Biochemist: The target is the catalytic domain-containing protein of a bacterial S9 prolyl oligopeptidase, possibly just one domain of it: MAAVDHVVAAGYVDASRMGVTGGSYGGFMTNWIVGHTDRFAAAVTARSIANNMSSFGTSDIGWHFWDYEMGDADPYTDPEKYLRFSPIAHVRKVRTPLLILHAENDLRCPIEQGEQFFTALQYLRKPVRMIRYAKDSHELTRGGKPSNRVHHMASLMEWFDRYLRKAREQHAEAAK

The starting binder is a nanobody: EVQLVESGGGLVQAGGSLRLSCVASGIIFDESPMAWYRQPPGNERDWVATIPLSFTFYADSVKGRFTVSRDNAKNTLYLQMNSLEPEDTATYYCWDFMRPIWGQGTLVTVSS

The predicted pose of the binder on its target:
Amino acid sequence: MAAVDHVVAAGYVDASRMGVTGGSYGGFMTNWIVGHTDRFAAAVTARSIANNMSSFGTSDIGWHFWDYEMGDADPYTDPEKYLRFSPIAHVRKVRTPLLILHAENDLRCPIEQGEQFFTALQYLRKPVRMIRYAKDSHELTRGGKPSNRVHHMASLMEWFDRYLRKAREQHAEAAK
Amino acid sequence: EVQLVESGGGLVQAGGSLRLSCVASGIIFDESPMAWYRQPPGNERDWVATIPLSFTFYADSVKGRFTVSRDNAKNTLYLQMNSLEPEDTATYYCWDFMRPIWGQGTLVTVSS
């Protein structure tokens, strides 16, 4: 479980001006959060999971990880539980602008996880962007190429700067 | 209306134990990732522990001493704090990632 990260909330004065971000398990949580609440002004999800069914079969720790997370359930005895707790099952409710960051060689959370969520959001015409990082893996932010690590952080900061500023402007306009 | 009410804080000597509770209302508790944060006097709020579903995650400073748990039937989040140190002195807050509001918290004071 050493590779699993947590979610960090970032923001200003109130929740409507906050961002949410996470990587790995935190990316899964970020994808889940944006499908269940619109209280965050922006979100950034990194090396994430969106479809628990496919993650079970494609991740290098898939069935070990999901045994812990889903208790007695597995995708073949309880596919409805796996779908219900998959962020992609709730993608129609997403309104929060989402930046998806993913390394192409990620074997822990395969990039097809980010691609599934990106494709669904784009199909539904939701505000989404995806950045793929060539030649790096699940450990990009800890051991990836320096240029990719810098770009990853800069992209996150630019996304939050853009959408948290928009939230302030919309609040100022509504106050008129 | 969503409410998070923390309790169980107090004064305890170093090496002692406390169990904090956070009762949640107005939410679908078993679907909410939950966490504990703390704010030491004069400092910023720090992450302590997270329990989304079954997994638990801890800040390095509390690993092995603190245990986060939840009772979904009672809509209650717990933090068992053992081997308390003076640097654990803080106001402790529970956090629902679906409803990002802060409550009043519960004060823990660890004396040497």
């Amino acid at each position: 479980m050493a590779a699993v990260d947590h979610v960090v909330a970032a923001g200003y004065v109130d929740a409507s001006r906050m961002g949410v971000t996470g990587g790995s398990y935190g990316g899964f949580m970020t994808n889940w959060i944006v499908g269940h609440t619109d209280r965050f002004a922006a979100a950034v999800t990194a090396r994430s999971i969106a479809n628990n069914m496919s993650s079970f079969g494609t991740s290098d720790i898939g069935w070990h990880f999901w045994d812990y997370e889903m208790g007695d359930a597995d995708p073949y005895t309880d596919p409805e539980k796996y779908l219900r707790f998959s962020p992609i099952a709730h993608v129609r409710k997403v309104r929060t602008p989402l930046l998806i960051l993913h390394a192409e060689n990620d074997l822990r959370c395969p990039i097809e996880q980010g691609e599934q969520f990106f494709t669904a959001l784009q199909y539904l015409r939701k505000p989404v962007r995806m950045i793929r990082y060539a030649k790096d893996s699940h450990e990009l932010t800890r051991g990836g190429k320096p240029s990719n690590r810098v770009h990853h952080m800069a992209s996150l900061m630019e996304w939050f700067d853009r959408y948290l500023r928009k939230a302030r402007e919309q609040h100022a306009e509504a106050a008129k | 209306e969503v409410q998070l009410v923390e309790s169980g804080g107090g004064l305890v000597q170093a090496g002692g134990s406390l169990r904090l509770s956070c009762v949640a209302s107005g939410i679908i508790f078993d679907e909410s990732p939950m966490a504990w944060y703390r704010q030491p006097p004069g400092n910023e709020r720090d992450w302590v522990a997270t329990i989304p579903l079954s997994f638990t995650f801890y800040a390095d400073s509390v690993k092995g001493r603190f245990t986060v748990s939840r009772d979904n039937a009672k809509n209650t989040l717990y933090l068992q704090m053992n081997s308390l140190e003076p640097e654990d002195t803080a106001t402790y807050y529970c956090w629902d990632f679906m409803r990002p509001i802060w409550g009043q918290g519960t004060l823990v004071t660890v004396s040497s």

Where does it sit?

Structural biologist: On a largely helical surface, with target Y25, M29, W32 and I33 flanked by polar residues. Numbering is sequential along each chain, not an antibody scheme. Structures and binding effects alike are computed rather than measured, and may be mistaken.

Biochemist: What does E31→Q + P52→E do?

Structural biologist: It is predicted to weaken binding. Binder E31 originally forms a salt bridge with target R84, and P52 rests on target Y25 and M29. The candidate cannot be placed reliably, though a charge may suit that nonpolar spot poorly.

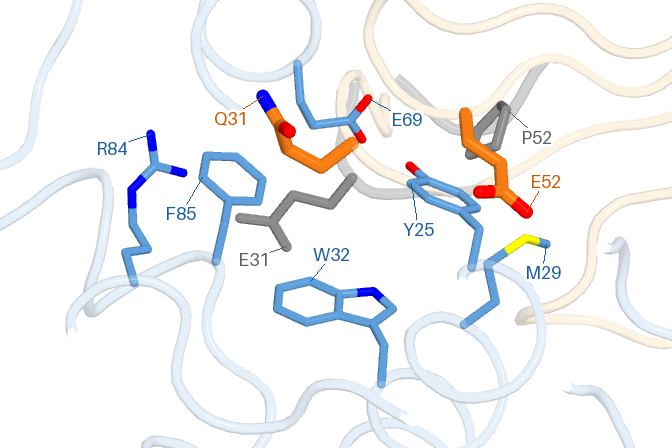
E31→Q + P52→E overlaid on the earlier pose near target Y25, M29, W32 and R84, with old side chains gray, new ones orange and target residues blue. Dashes in these pictures mark polar contacts in a single prediction; only those that persist from model to model count as bonds in the text.

Biochemist: And F55→K + F57→H?

Structural biologist: Computed binding goes down. Both phenylalanines touch target Y25, and F55 also reaches target F65, Y68 and E69. The new pose is uncertain, so lost aromatic packing is only a guess.

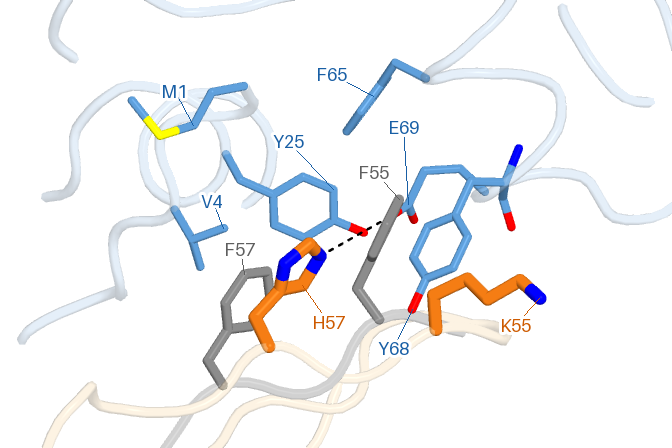
F55→K + F57→H near target Y25, F65, Y68 and E69.

Biochemist: What about S54→R + M98→L?

Structural biologist: It is predicted to bind far better, becoming the best design so far. Arginine keeps serine's hydrogen bond to the target Y68 backbone but drops the one to E69. Leucine leaves target W32, stays on I33 and H36, and gains a backbone hydrogen bond to T37. Either mutation could be responsible.

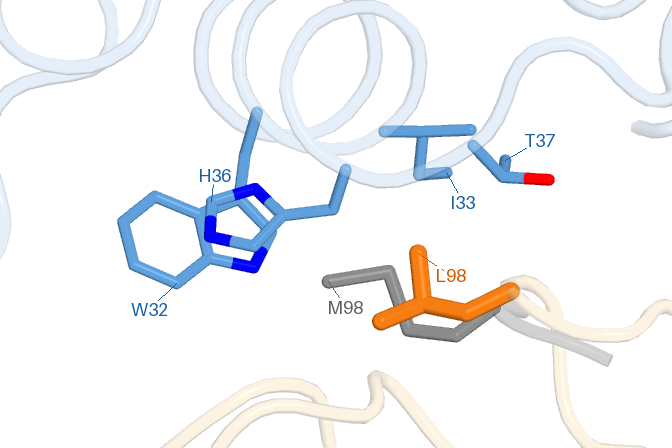
M98→L near target W32, I33, H36 and T37.

Biochemist: Building on that, P52→F?

Structural biologist: It is predicted to be helpful, and is kept. Proline touches target Y25 and M29; phenylalanine adds target F28, W32 and a backbone hydrogen bond to Y25. The larger ring probably fills this hydrophobic patch better.

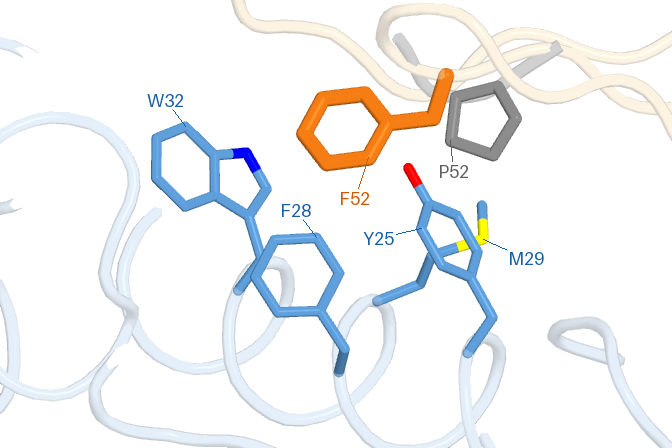
P52→F near target Y25, F28, M29 and W32.

Biochemist: How does P33→A + R54→S fare?

Structural biologist: It is predicted to bind worse. Binder P33 lies against target M29, W32 and I33, whereas alanine only grazes M29 and I33. Serine trades arginine's contacts with target Y68 for a hydrogen bond to E69. Both smaller side chains may leave surface uncovered.

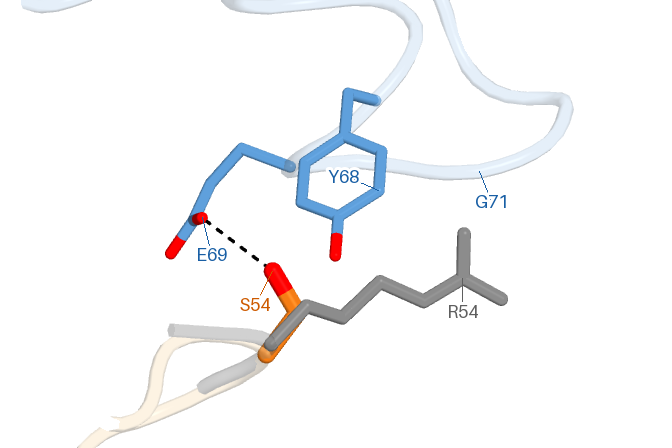
R54→S near target Y68, E69 and G71.

Biochemist: And L98→T + P100→A?

Structural biologist: The pair is predicted to be harmless, but offers no gain and is not kept. Threonine retains target H36 while losing I33 and T37, and alanine touches target R39 as proline does. New packing elsewhere may compensate.

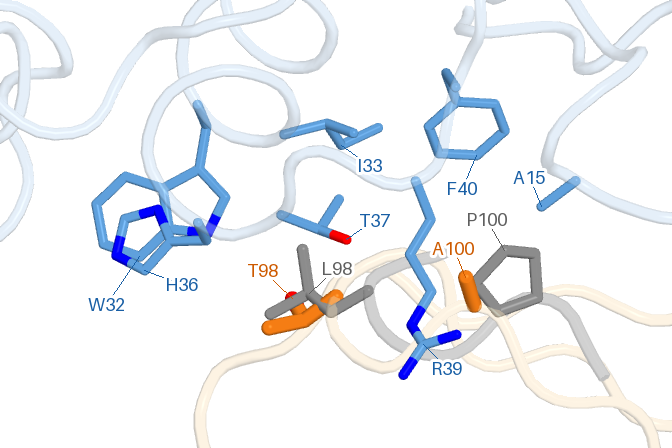
L98→T + P100→A near target I33, H36, T37 and R39.

Biochemist: What happens with L53→I + F57→Q?

Structural biologist: Computed binding goes up sharply, making this the best design so far. Isoleucine touches the same target residues as leucine: F28, E69 and F85. Glutamine stays against target H6 and Y25 and hydrogen-bonds to the D5 backbone, which a phenyl ring cannot do. That bond may help, but so might isoleucine's different shape.

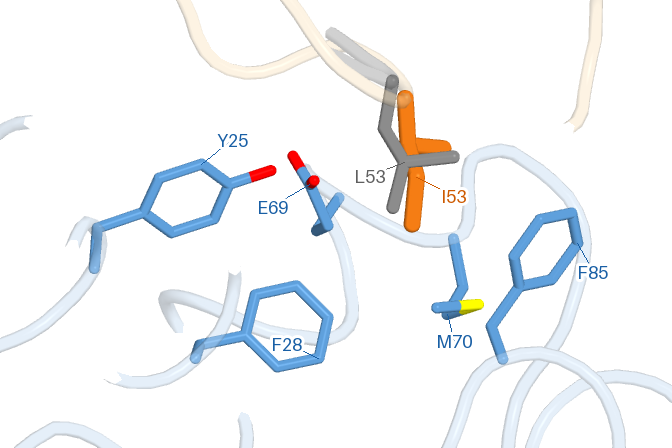
L53→I near target F28, E69 and F85.

Biochemist: From there, F97→W + L98→K?

Structural biologist: Predicted binding is about unchanged, so neither carries forward. Tryptophan keeps target V7, V8 and I33 and adds A9, V20 and F40. Lysine holds the backbone bond to target T37 but loses leucine's packing on I33 and H36. Gain and loss may cancel.

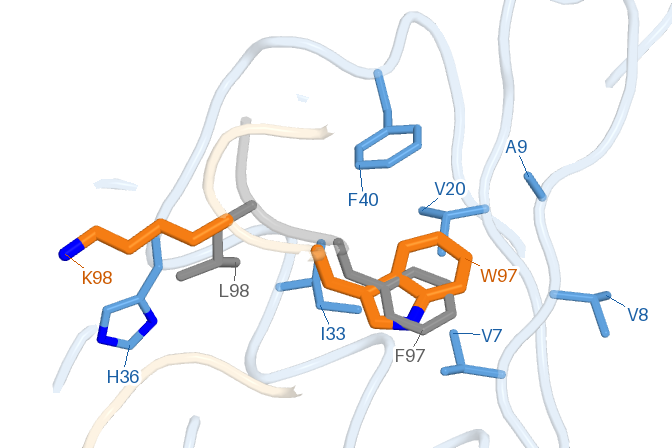
F97→W + L98→K near target V7, V20, I33, H36 and F40.

Biochemist: What about I53→G + R54→S?

Structural biologist: That is predicted to be very harmful. Glycine has no side chain to replace isoleucine against target F28, E69 and F85, and serine again exchanges target Y68 for a bond to E69. Binder F55 also loses contacts, suggesting that the CDR2 loop loosens.

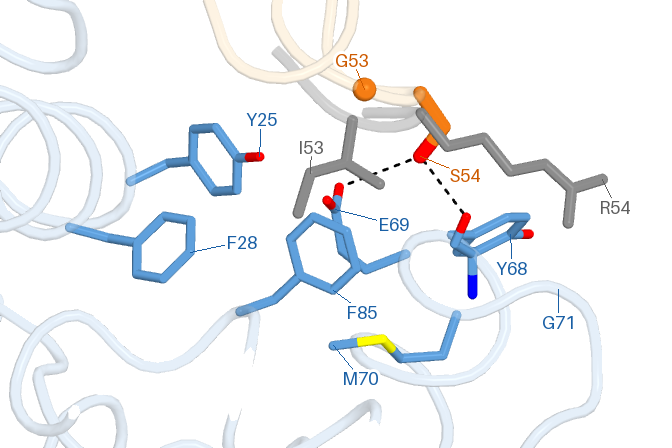
I53→G + R54→S near target F28, Y68, E69 and F85.

Biochemist: And F52→M alone?

Structural biologist: Computed binding hardly moves, and phenylalanine stays. Methionine keeps target F28, M29 and W32 while giving up Y25 and F85. A sizeable hydrophobic side chain seems sufficient here, even without a ring.

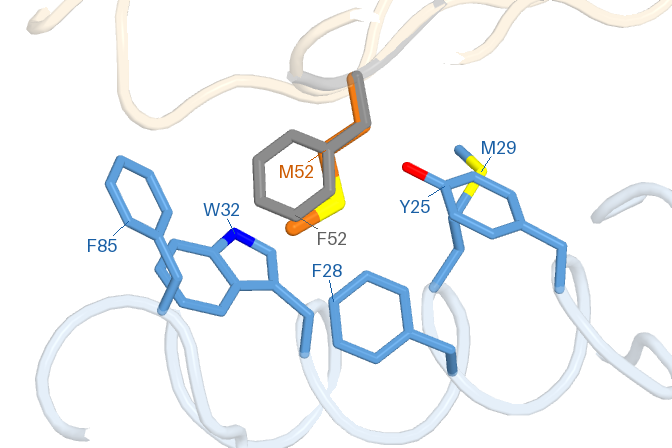
F52→M near target Y25, F28, M29, W32 and F85.

Biochemist: How about F97→I + L98→F?

Structural biologist: This candidate is predicted to bind far worse. Isoleucine keeps target I33 and gains a backbone bond to R39, but loses V7 and V8. Phenylalanine at 98 reaches target W32 but lacks the bond to T37. Moving the ring one position along CDR3 may spoil the fit.

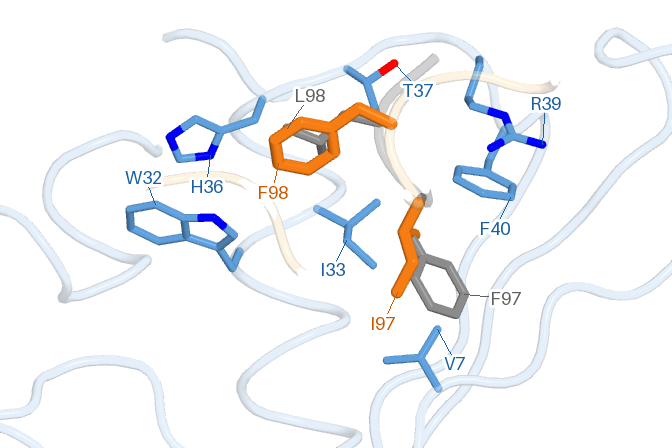
F97→I + L98→F near target V7, W32, I33, T37 and R39.

Biochemist: What does F55→R do?

Structural biologist: It is predicted to weaken binding. Arginine still touches target Y25 and F65, but the backbone bond to target E69 disappears and no salt bridge replaces it. Those aromatic neighbours probably prefer a ring to a charge.

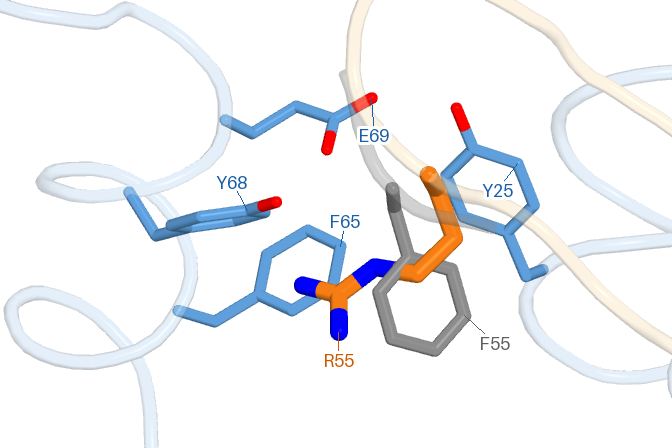
F55→R near target Y25, F65 and E69.

Biochemist: And D30→P + F52→Y?

Structural biologist: Computed binding goes down steeply. Binder D30 only brushes target R84 and F85, and proline makes no lasting contact. Tyrosine keeps phenylalanine's partners except target F85. These small changes don't explain so large a drop; a constrained backbone or a buried hydroxyl might.

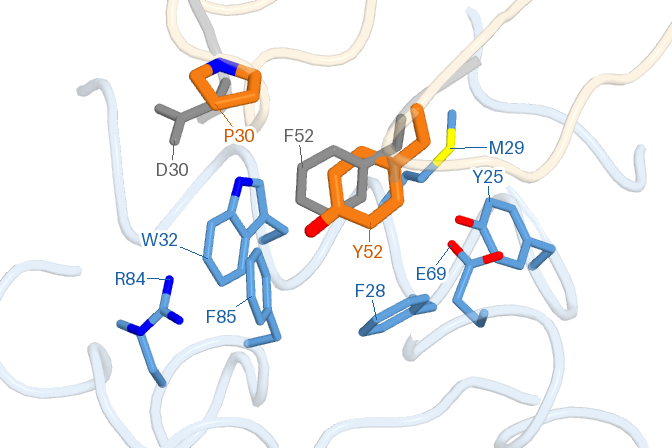
D30→P + F52→Y near target F28, W32, R84 and F85.

Biochemist: What of F55→W + F97→N?

Structural biologist: They are predicted to weaken binding greatly. Tryptophan shifts from target F65 toward D5, H6 and M29, and binder Q57 loses its bond to target D5. Asparagine keeps target I33 but not V7 or V8. Crowding near binder Q57 and polarity in a hydrophobic patch could both contribute.

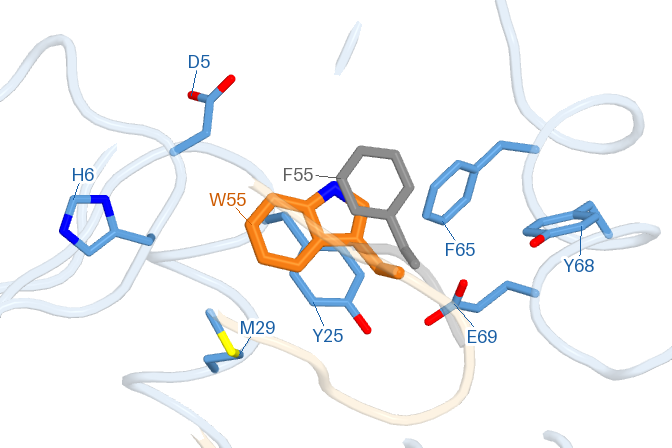
F55→W near target D5, H6, Y25, M29 and F65.

Biochemist: How does P33→Y + L98→Y compare?

Structural biologist: It is predicted to bind much worse. Position 33 keeps target M29 but leaves W32 for V7 and I33. Position 98 loses target I33 while hydrogen-bonding to W32, and binder E31 loses its own backbone bond to that tryptophan. The bulky rings may displace their neighbours.

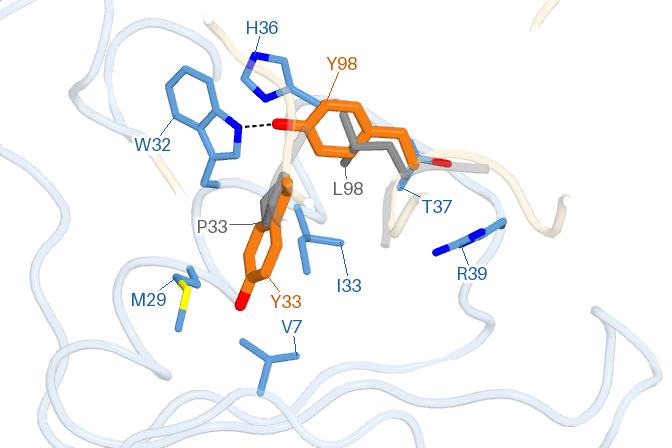
P33→Y + L98→Y near target V7, M29, W32, I33 and H36.

Biochemist: And I53→N + R54→Y?

Structural biologist: The pair is predicted to be strongly harmful. Asparagine replaces packing on target F28, E69 and F85 with hydrogen bonds to Y25 and E69. Tyrosine touches target E69 but loses arginine's hold on Y68. The new bonds apparently cannot repay those losses.

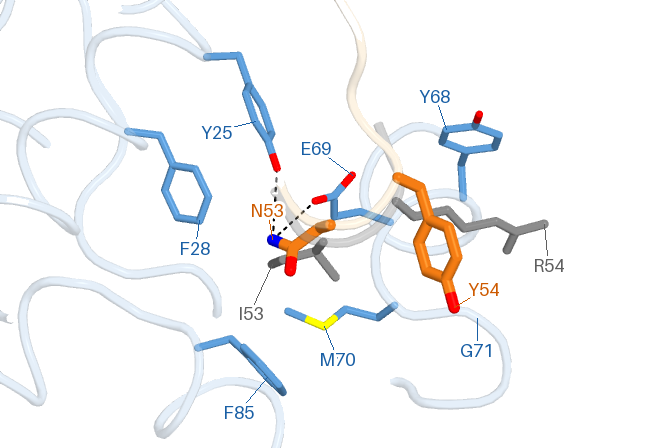
I53→N + R54→Y near target Y25, F28, Y68, E69 and F85.

Biochemist: What about P33→E + R54→K?

Structural biologist: Computed binding goes down a long way. Glutamate keeps proline's contacts with target M29 and W32 and adds I33, but a charge among those nonpolar residues is probably costly. Lysine touches target Y68 without arginine's hydrogen bond or its E69 contact, which may also matter.

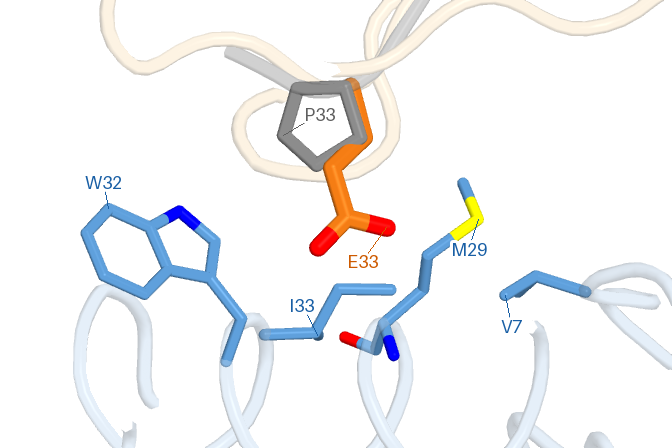
P33→E near target V7, M29, W32 and I33.

Biochemist: Which design is best overall?

Structural biologist: The one carrying P52→F + L53→I + S54→R + F57→Q + M98→L. It has a confidently modelled interface and is predicted to bind far better than the start: EVQLVESGGGLVQAGGSLRLSCVASGIIFDESPMAWYRQPPGNERDWVATIFIRFTQYADSVKGRFTVSRDNAKNTLYLQMNSLEPEDTATYYCWDFLRPIWGQGTLVTVSS

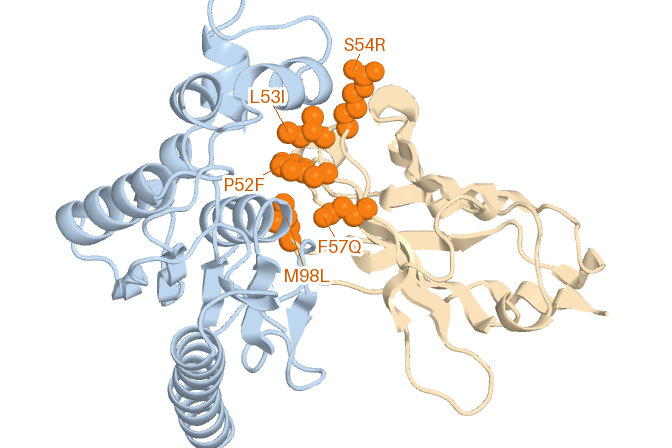
The final complex, with the target pale blue, the binder pale orange and side chains that differ from the start as orange spheres.

Biochemist: So what does this target want from a binder?

Structural biologist: The predictions favor hydrophobic packing edged by hydrogen bonds to the target backbone. In CDR2, that means phenylalanine or methionine at 52 against target F28, M29 and W32, isoleucine at 53 against target F28 and F85, and phenylalanine at 55 against target Y25 and F65. Binder R54 and Q57 bond to the backbone of target Y68 and D5, respectively.

Elsewhere, they favor proline at 33, an aromatic residue at 97 against target V7, V8 and I33, and leucine at 98, although threonine and lysine there appear in candidates with similar computed binding.

They disfavor positive charge at 55. Less certainly, because these mutations come in pairs, they argue against glutamate at 33 or 52, tyrosine at 52, glycine or asparagine at 53, losing the ring at 97, and adding aromatic bulk at 33 or 98.